Mutating a minibinder against a DUF2945 protein

The starting design was a helical minibinder of 76 residues, and modelling could not settle on how it sat against its target, a DUF2945 domain-containing protein from Halomonadaceae.

The target sequence: MADFKQREWVKWKWGDHWAQGQVTRKFQEKVTRKLQGSEVTRKGSDKNPAYLIKQEDGARVLKLHSEVEKA

The starting binder: DDREEAEKYVKFAEGQFILFKNLLKEKGRESPRKEKTFRNSLQNLKDYAEEPPPVDLEEAREMFNDIMEMVRKAAQ

In silico complex, binder last:
């Protein structure tokens, strides 16, 4: 499955619900970002990039390609 | 440098939160949801300014502008 592009909407499972947000950046390497005051790391790669995703309430999350679906 | 400039954006935006809340209240448009969005957007800018170099000043300015747009809309 092709990589997601900037501004594409993606979704992921959160408990019994779906969360969604818009891709803002892609990382094809290990990435660490401070998100809501806490450090979050994802081991991005060429085959499984990491995405920085912005939700409707402004909060950002970091997810691997394998953790998300096209919304 | 770019980090120092980004921190100036943070400081200015922090000062705008009280104004933002007061503008909404004055217009009868108080909203916990809008306040949460402002706080989250401000935290994003703070987090970005604290990230290891290099800081992309244009990205920081975009985050700052999003915050200032919320203030401008609250004033309308």

All structures and binding effects described here are computed, and it would take experiments to confirm them. Each candidate was made by mutating the running best, which at first was the starting design.

The first candidate carried E51K and showed a predicted loss of affinity compared with the starting design. The mutation reversed a charge in the binder's loop after helix 2. Neither version could be placed reliably on the target, so no contact explained the loss, and the mutation was dropped.

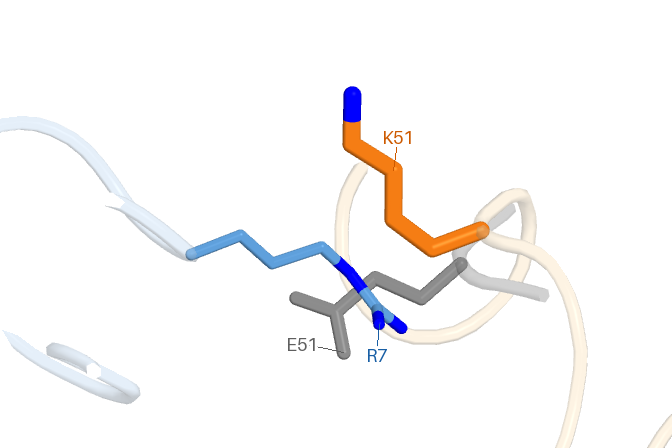
E51K near target Arg7, with the old binder laid onto the new pose; in the close-ups, the old side chain is gray, the new one orange and target residues blue. In every panel, a dashed line is a polar contact in that particular model; some don't hold up in repeat predictions, and the text doesn't count them.

According to the prediction, E50D/E51S made the binder better at holding the target. It now took up a definite position, with Asp50, at the end of helix 2, forming a salt bridge to target Lys34 and Ser51 in the loop just grazing the same lysine. The charge pair may have helped seat the helix, though neither mutation was tested alone. This candidate became the running best.

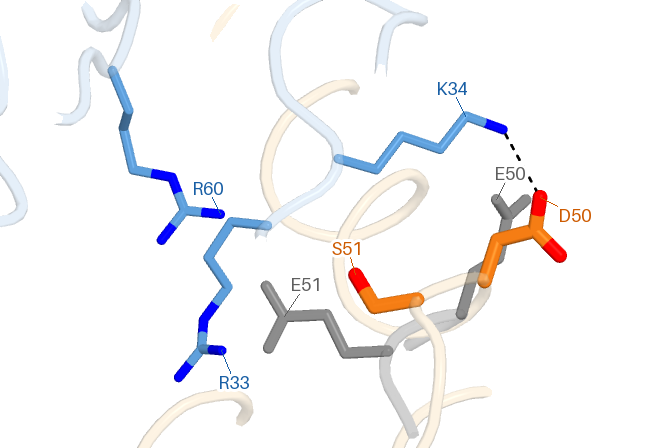
E50D/E51S, with target Arg33, Lys34 and Arg60.

With T37N/Y48Q in place, modelled binding was weaker than for the running best. On binder helix 2, Thr37 had rested against target Asp57, and Tyr48 against target Arg33. With amides at both positions, the binder no longer had a well-defined placement. Either mutation could have been responsible, and neither was kept.

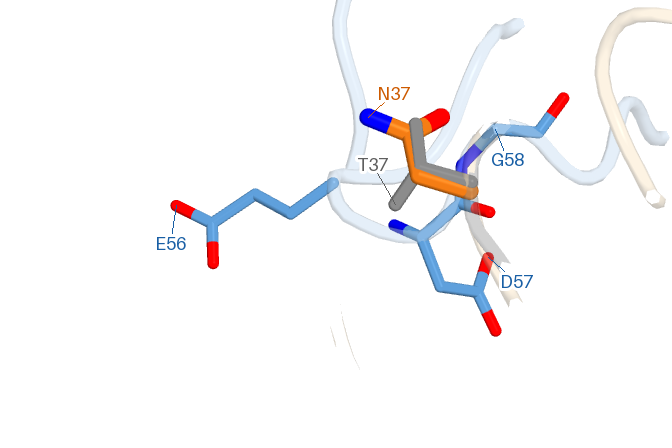
T37N, with target Glu56, Asp57 and Gly58.

The binder bearing P53E was predicted to stick to the target better than the running best. Its loop residue Pro53 had made no lasting contact. Glu53 lay against target Thr32, hydrogen-bonded to that residue's backbone and formed a salt bridge with target Arg33. A flexible acid seemed to suit this positively charged stretch of strand, enough to outweigh the loss of binder Tyr48's contact with the same arginine. P53E was carried forward.

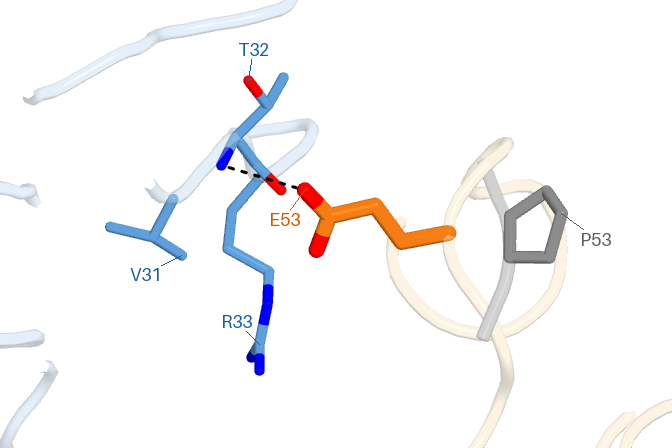
P53E, with target Val31, Thr32 and Arg33.

Compared with the running best, the N44S candidate showed a large loss of computed affinity and was discarded. Asn44, on binder helix 2, had hydrogen-bonded to the backbone of target Gly58 and leaned on target Arg60, and serine did both too. Elsewhere, binder Lys36 lost its salt bridge to target Asp57, while binder Tyr48 and Glu59 gained contacts with target Arg33 and Arg60, respectively. Perhaps the shorter side chain shifted the helix, but the contacts did not explain so large a drop.

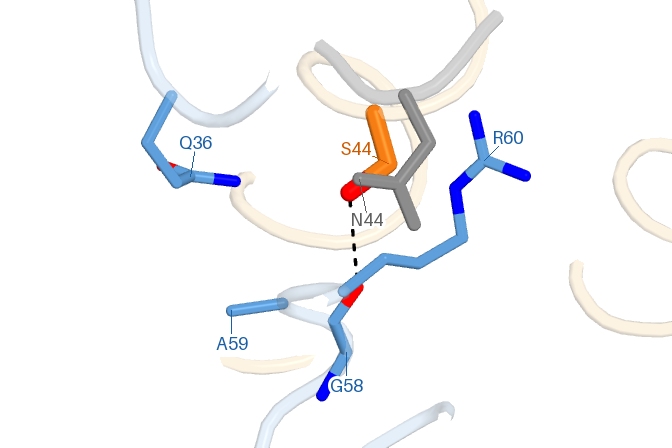
N44S, with target Gln36, Gly58, Ala59 and Arg60.

In the prediction, M63V left the binder worse at holding the target. Met63, on binder helix 3, had only brushed target Arg60, and the shorter, branched valine made no consistent contact. Binder Asn40, Gln43 and Asn44 all picked up contacts with target Gln36, but binder Glu53 lost its salt bridge to target Arg33, suggesting an unfavorable shift across the interface. Methionine stayed.

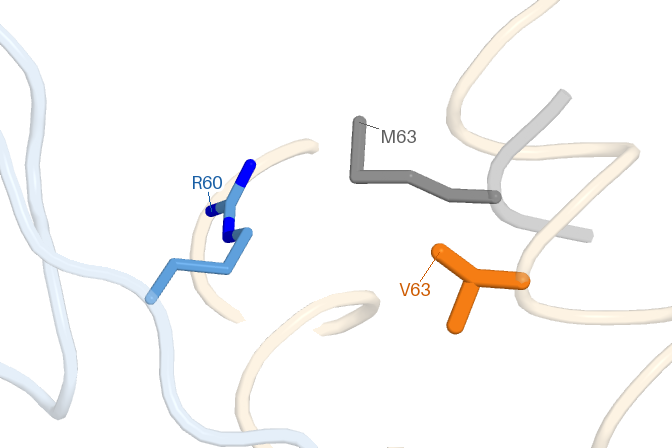
M63V, with target Arg60.

With E53L, predicted binding was weaker than for the running best. Leucine in the binder's loop still lay against target Thr32, but its hydrocarbon side chain could supply neither the hydrogen bond there nor the salt bridge to target Arg33. Binder Pro52 also came away from target Glu39. New contacts from binder Tyr48 and Glu59 apparently did not compensate, and Glu53 was retained.

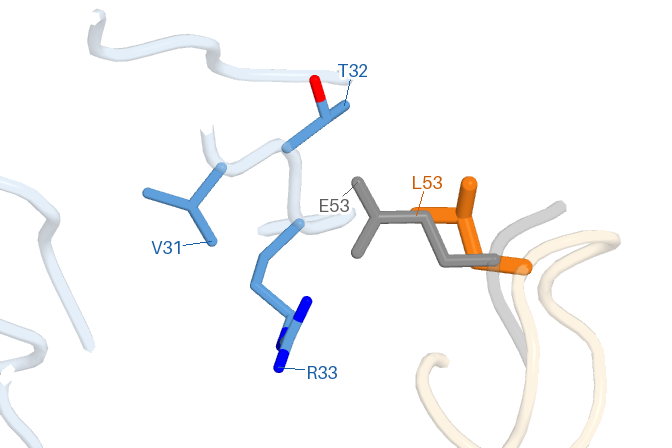
E53L, with target Val31, Thr32 and Arg33.

The binder bearing N44T was expected to stick far less well than the running best. Asparagine's contacts with target Gly58 and Arg60 gave way to a complex with no dependable arrangement. Threonine can form hydrogen bonds, but it is shorter and branches close to the backbone, so it probably could not reproduce the amide's geometry. The mutation was set aside.

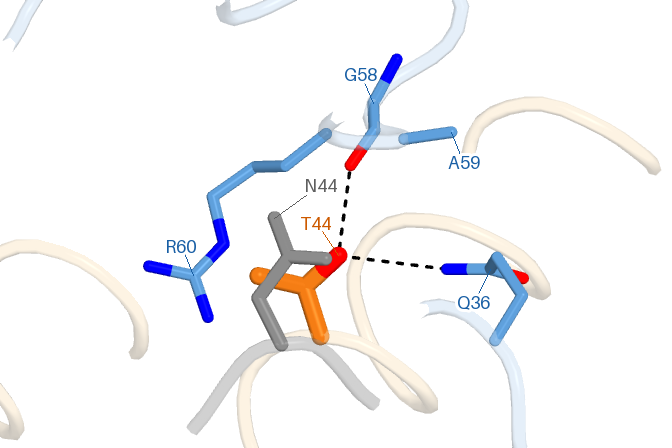
N44T, with target Gln36, Gly58, Ala59 and Arg60.

Relative to the running best, the candidate carrying S41Q showed essentially no change in predicted affinity. Ser41, on binder helix 2, had made only glancing contact with target Gly58, whereas glutamine reached target Lys54 with a hydrogen bond. The cost of ordering a long side chain and displacing water may have cancelled the benefit. The running best was unchanged.

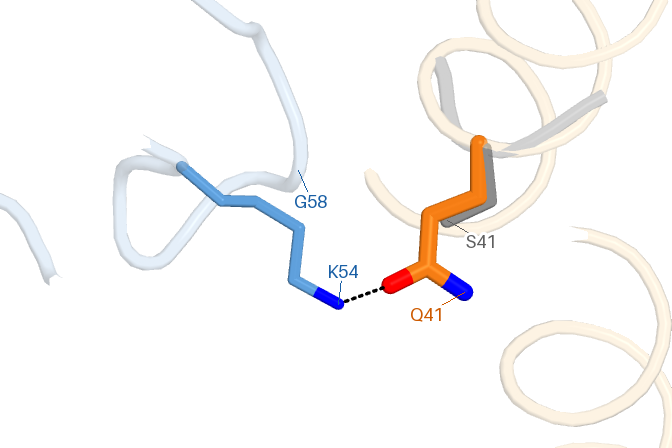
S41Q, with target Lys54 and Gly58.

According to the model, D50E/E59D made the binder far worse at holding the target. Both mutations preserved charge and changed only length. Binder Glu50 still paired with target Lys34, and binder Asp47 gained a contact with target Leu35. On binder helix 3, however, Glu59 had lain along target Arg25 and formed salt bridges with both it and target Arg33, while Asp59 kept only the bridge to Arg25. Lost reach was a plausible cause, although D50E could have contributed. Both were dropped.

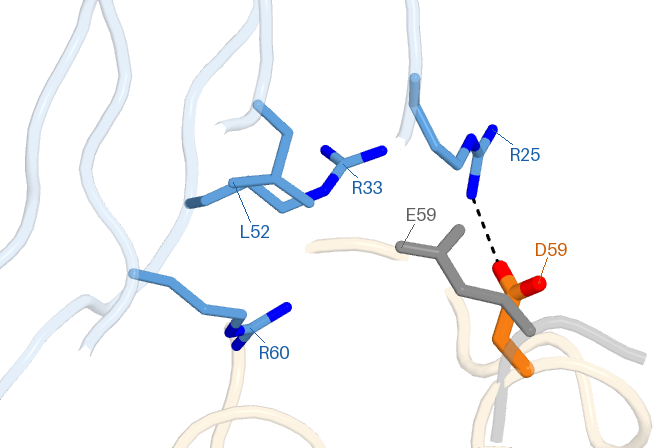
E59D, with target Arg25, Arg33, Leu52 and Arg60.

With N44Y in place, computed binding was much weaker than for the running best, and the binder's position became uncertain. Its asparagine had fitted against target Gly58 and Arg60, where a bulky aromatic ring probably could neither fit as closely nor make the same backbone hydrogen bond. Asn44 stayed.

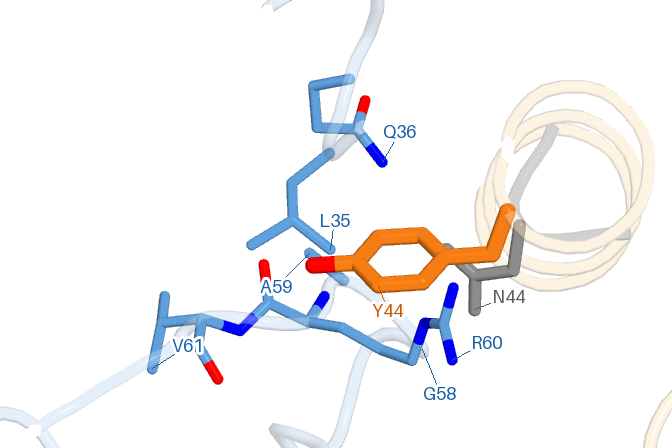
N44Y laid onto the earlier design's pose, with target Leu35, Gln36 and Gly58 through Val61.

The binder bearing K36R/D47E/E53D was predicted to stick far worse than the running best. Binder Lys36 had paired with target Asp57, and binder Glu53 with target Arg33. Between them, Asp47 on helix 2 had rested on target Lys34 and hydrogen-bonded to the backbone of target Gln36 and Gly37. Every charge was conserved, yet no reliable pose remained. That suggested side-chain length and shape mattered, without showing at which position, and none of the three was kept.

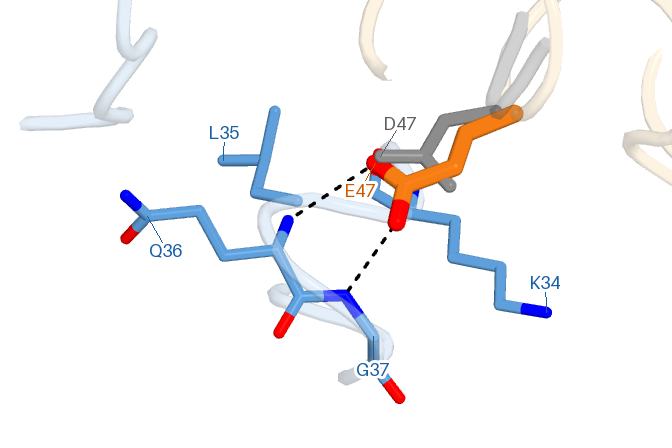
D47E, with target Lys34, Leu35, Gln36 and Gly37.

Against the running best, the E53G candidate showed a loss of modelled affinity. Glycine left this loop position with no side chain to engage target Thr32 or Arg33, and the return of binder Tyr48 to that arginine did not make up for it. Together with proline and leucine, it pointed to the value of glutamate's polar contacts, and Glu53 remained.

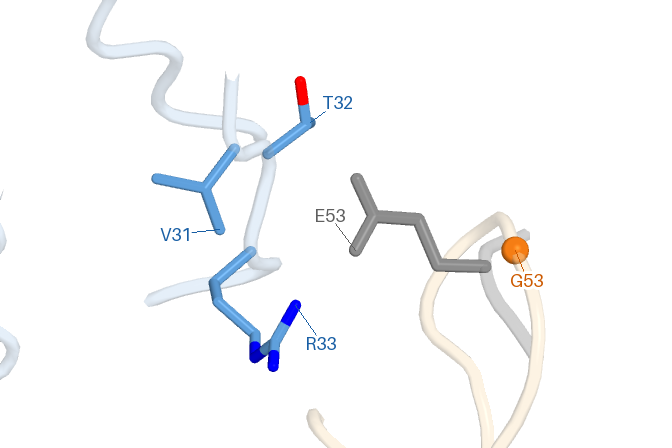
E53G, with target Val31, Thr32 and Arg33.

By the prediction, N40G made the binder much worse at holding the target. Asn40, on binder helix 2, had hydrogen-bonded to the backbone of target Asp57 and nestled against target Gly58 and Ala59. With glycine, the binder could not be placed with confidence. Losing those contacts was one likely cause, and glycine's tendency to destabilize helices was another. The mutation was not carried forward.

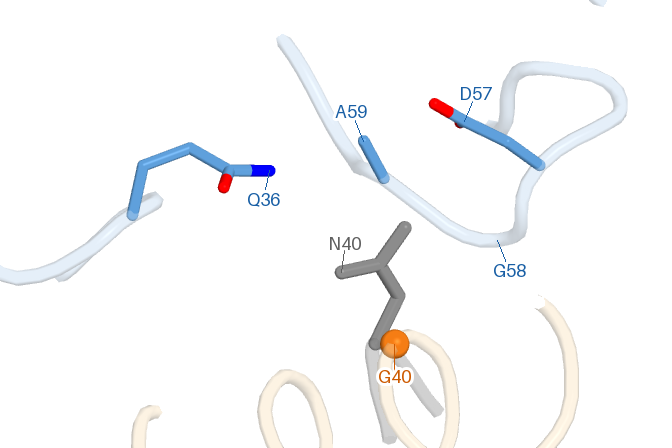
N40G, with target Gln36, Asp57, Gly58 and Ala59.

With T37R/S41N/D66E in place, predicted binding was stronger than for the running best. Binder Arg37 lay against target Asp57 as threonine had, now bringing a positive charge near that acid. Binder Asn41 gained a hydrogen bond to target Lys54, while Glu66 on helix 3 preserved the salt bridge to the same lysine. Binder Asp47 also gained contact with target Leu35. No single mutation could be credited, especially as S41Q had made a similar hydrogen bond without benefit. All three entered the running best.

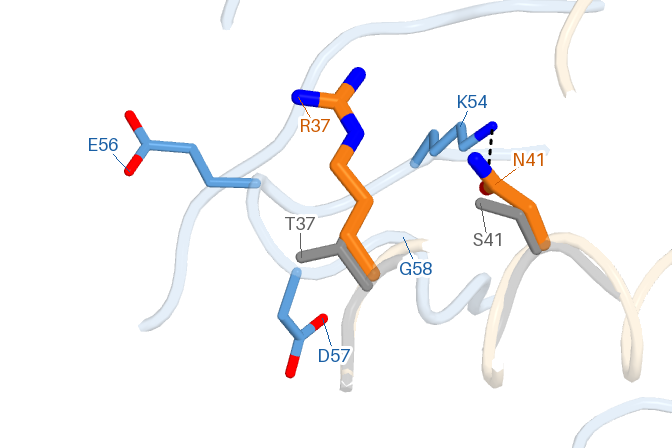
T37R and S41N, with target Lys54, Glu56, Asp57 and Gly58.

The binder bearing E66S stuck far less well in the model than the running best. The small, neutral serine on helix 3 scarcely reached target Lys54, where glutamate had formed a salt bridge. Aspartate had made that bridge too, so a negative charge facing the lysine appeared to be the important feature. Glu66 was kept.

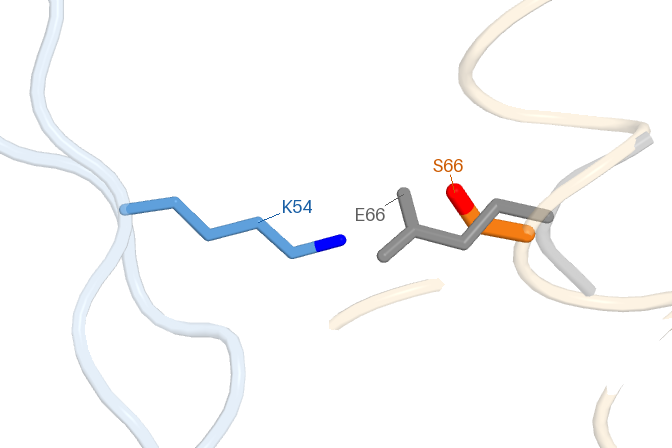
E66S, with target Lys54.

In comparison to the running best, the binder carrying M63L showed a predicted gain in affinity. Like methionine, leucine only skimmed target Arg60. The one contact gained was binder Glu53's hydrogen bond to the backbone of target Thr32, also seen in earlier candidates, so the contacts explained little. Leucine is less flexible than methionine and suits a helix better than valine, and it may have steadied helix 3. This candidate became the running best.

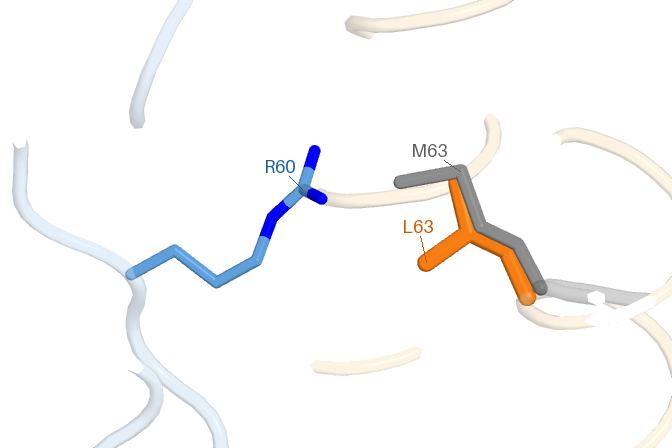
M63L, with target Arg60.

According to the prediction, N44E/E58D made the binder worse at holding the target. Binder Glu44 touched target Gln36, Ala59 and Arg60, hydrogen-bonded to the glutamine and to the arginine's backbone, and formed a salt bridge with that arginine. But the bond to target Gly58 was gone, and binder Lys36, Asn40 and Asp47 lost their packing against target Asp57, Ala59 and Leu35, respectively. Asp58, on binder helix 3, merely grazed target Arg25. Despite added contacts from binder Tyr48, Glu59 and Leu63, the pair was dropped.

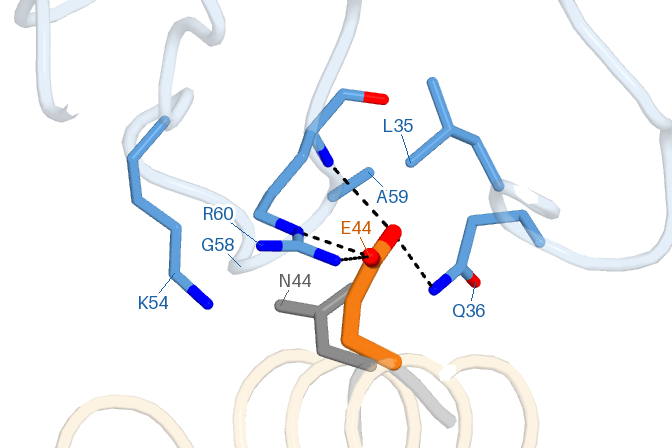
N44E, with target Leu35, Gln36, Lys54, Gly58, Ala59 and Arg60.

With N44E alone, modelled binding was weaker than for the running best, so the loss did not require E58D. Binder Glu44 made the same contacts as before, and the same packing disappeared along helix 2. Gains elsewhere, including a salt bridge from binder Asp56 to target Arg25, did not offset this. The longer side chain seemed to find its new partners at the expense of its neighbors' fit, and Asn44 was retained.

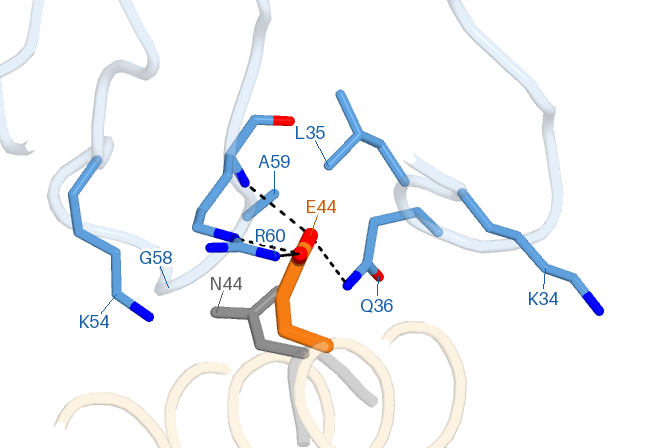
N44E, with target Lys34, Leu35, Gln36, Lys54 and Gly58 through Arg60.

The best design overall was the one completed by M63L, carrying T37R/S41N/E50D/E51S/P53E/M63L/D66E. It was predicted to bind far better than the start, with a confidently modelled interface.

Its sequence: DDREEAEKYVKFAEGQFILFKNLLKEKGRESPRKEKRFRNNLQNLKDYADSPEPVDLEEARELFNEIMEMVRKAAQ

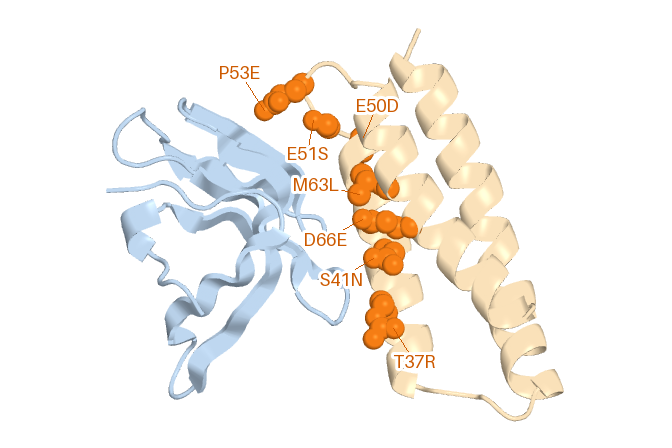
The whole final complex, with the target pale blue, the binder pale orange and the side chains that differ from the start as orange spheres.

For this target, the predictions favored a largely polar interface built around binder helix 2. At its center, short side chains hydrogen-bonded to the backbone of the target's loops: binder Asn40 to target Asp57, binder Asn44 to target Gly58, and binder Asp47 to target Gln36 and Gly37. Asparagine at position 44 outperformed serine, threonine, tyrosine and glutamate.

Around that center, they favored complementary charges. Binder Asp50 faced target Lys34, binder Glu59 spanned target Arg25 and Arg33, binder Glu62 also met target Arg25, and binder Glu66 shared target Lys54 with binder Asn41. Glutamate was the best residue tried at loop position 53, beside target Thr32 and Arg33, while binder Lys36 and Arg37 lay against target Asp57. At binder position 63, on the fringe of the interface, leucine was preferred to methionine, and methionine to valine.

The predictions argued against replacing binder Asn44, putting glycine at position 40 or removing the acids at positions 53 and 66. They also called for care with charge-preserving swaps, which fared badly in two combinations, and with mutations that added contacts at one position while loosening the packing along helix 2.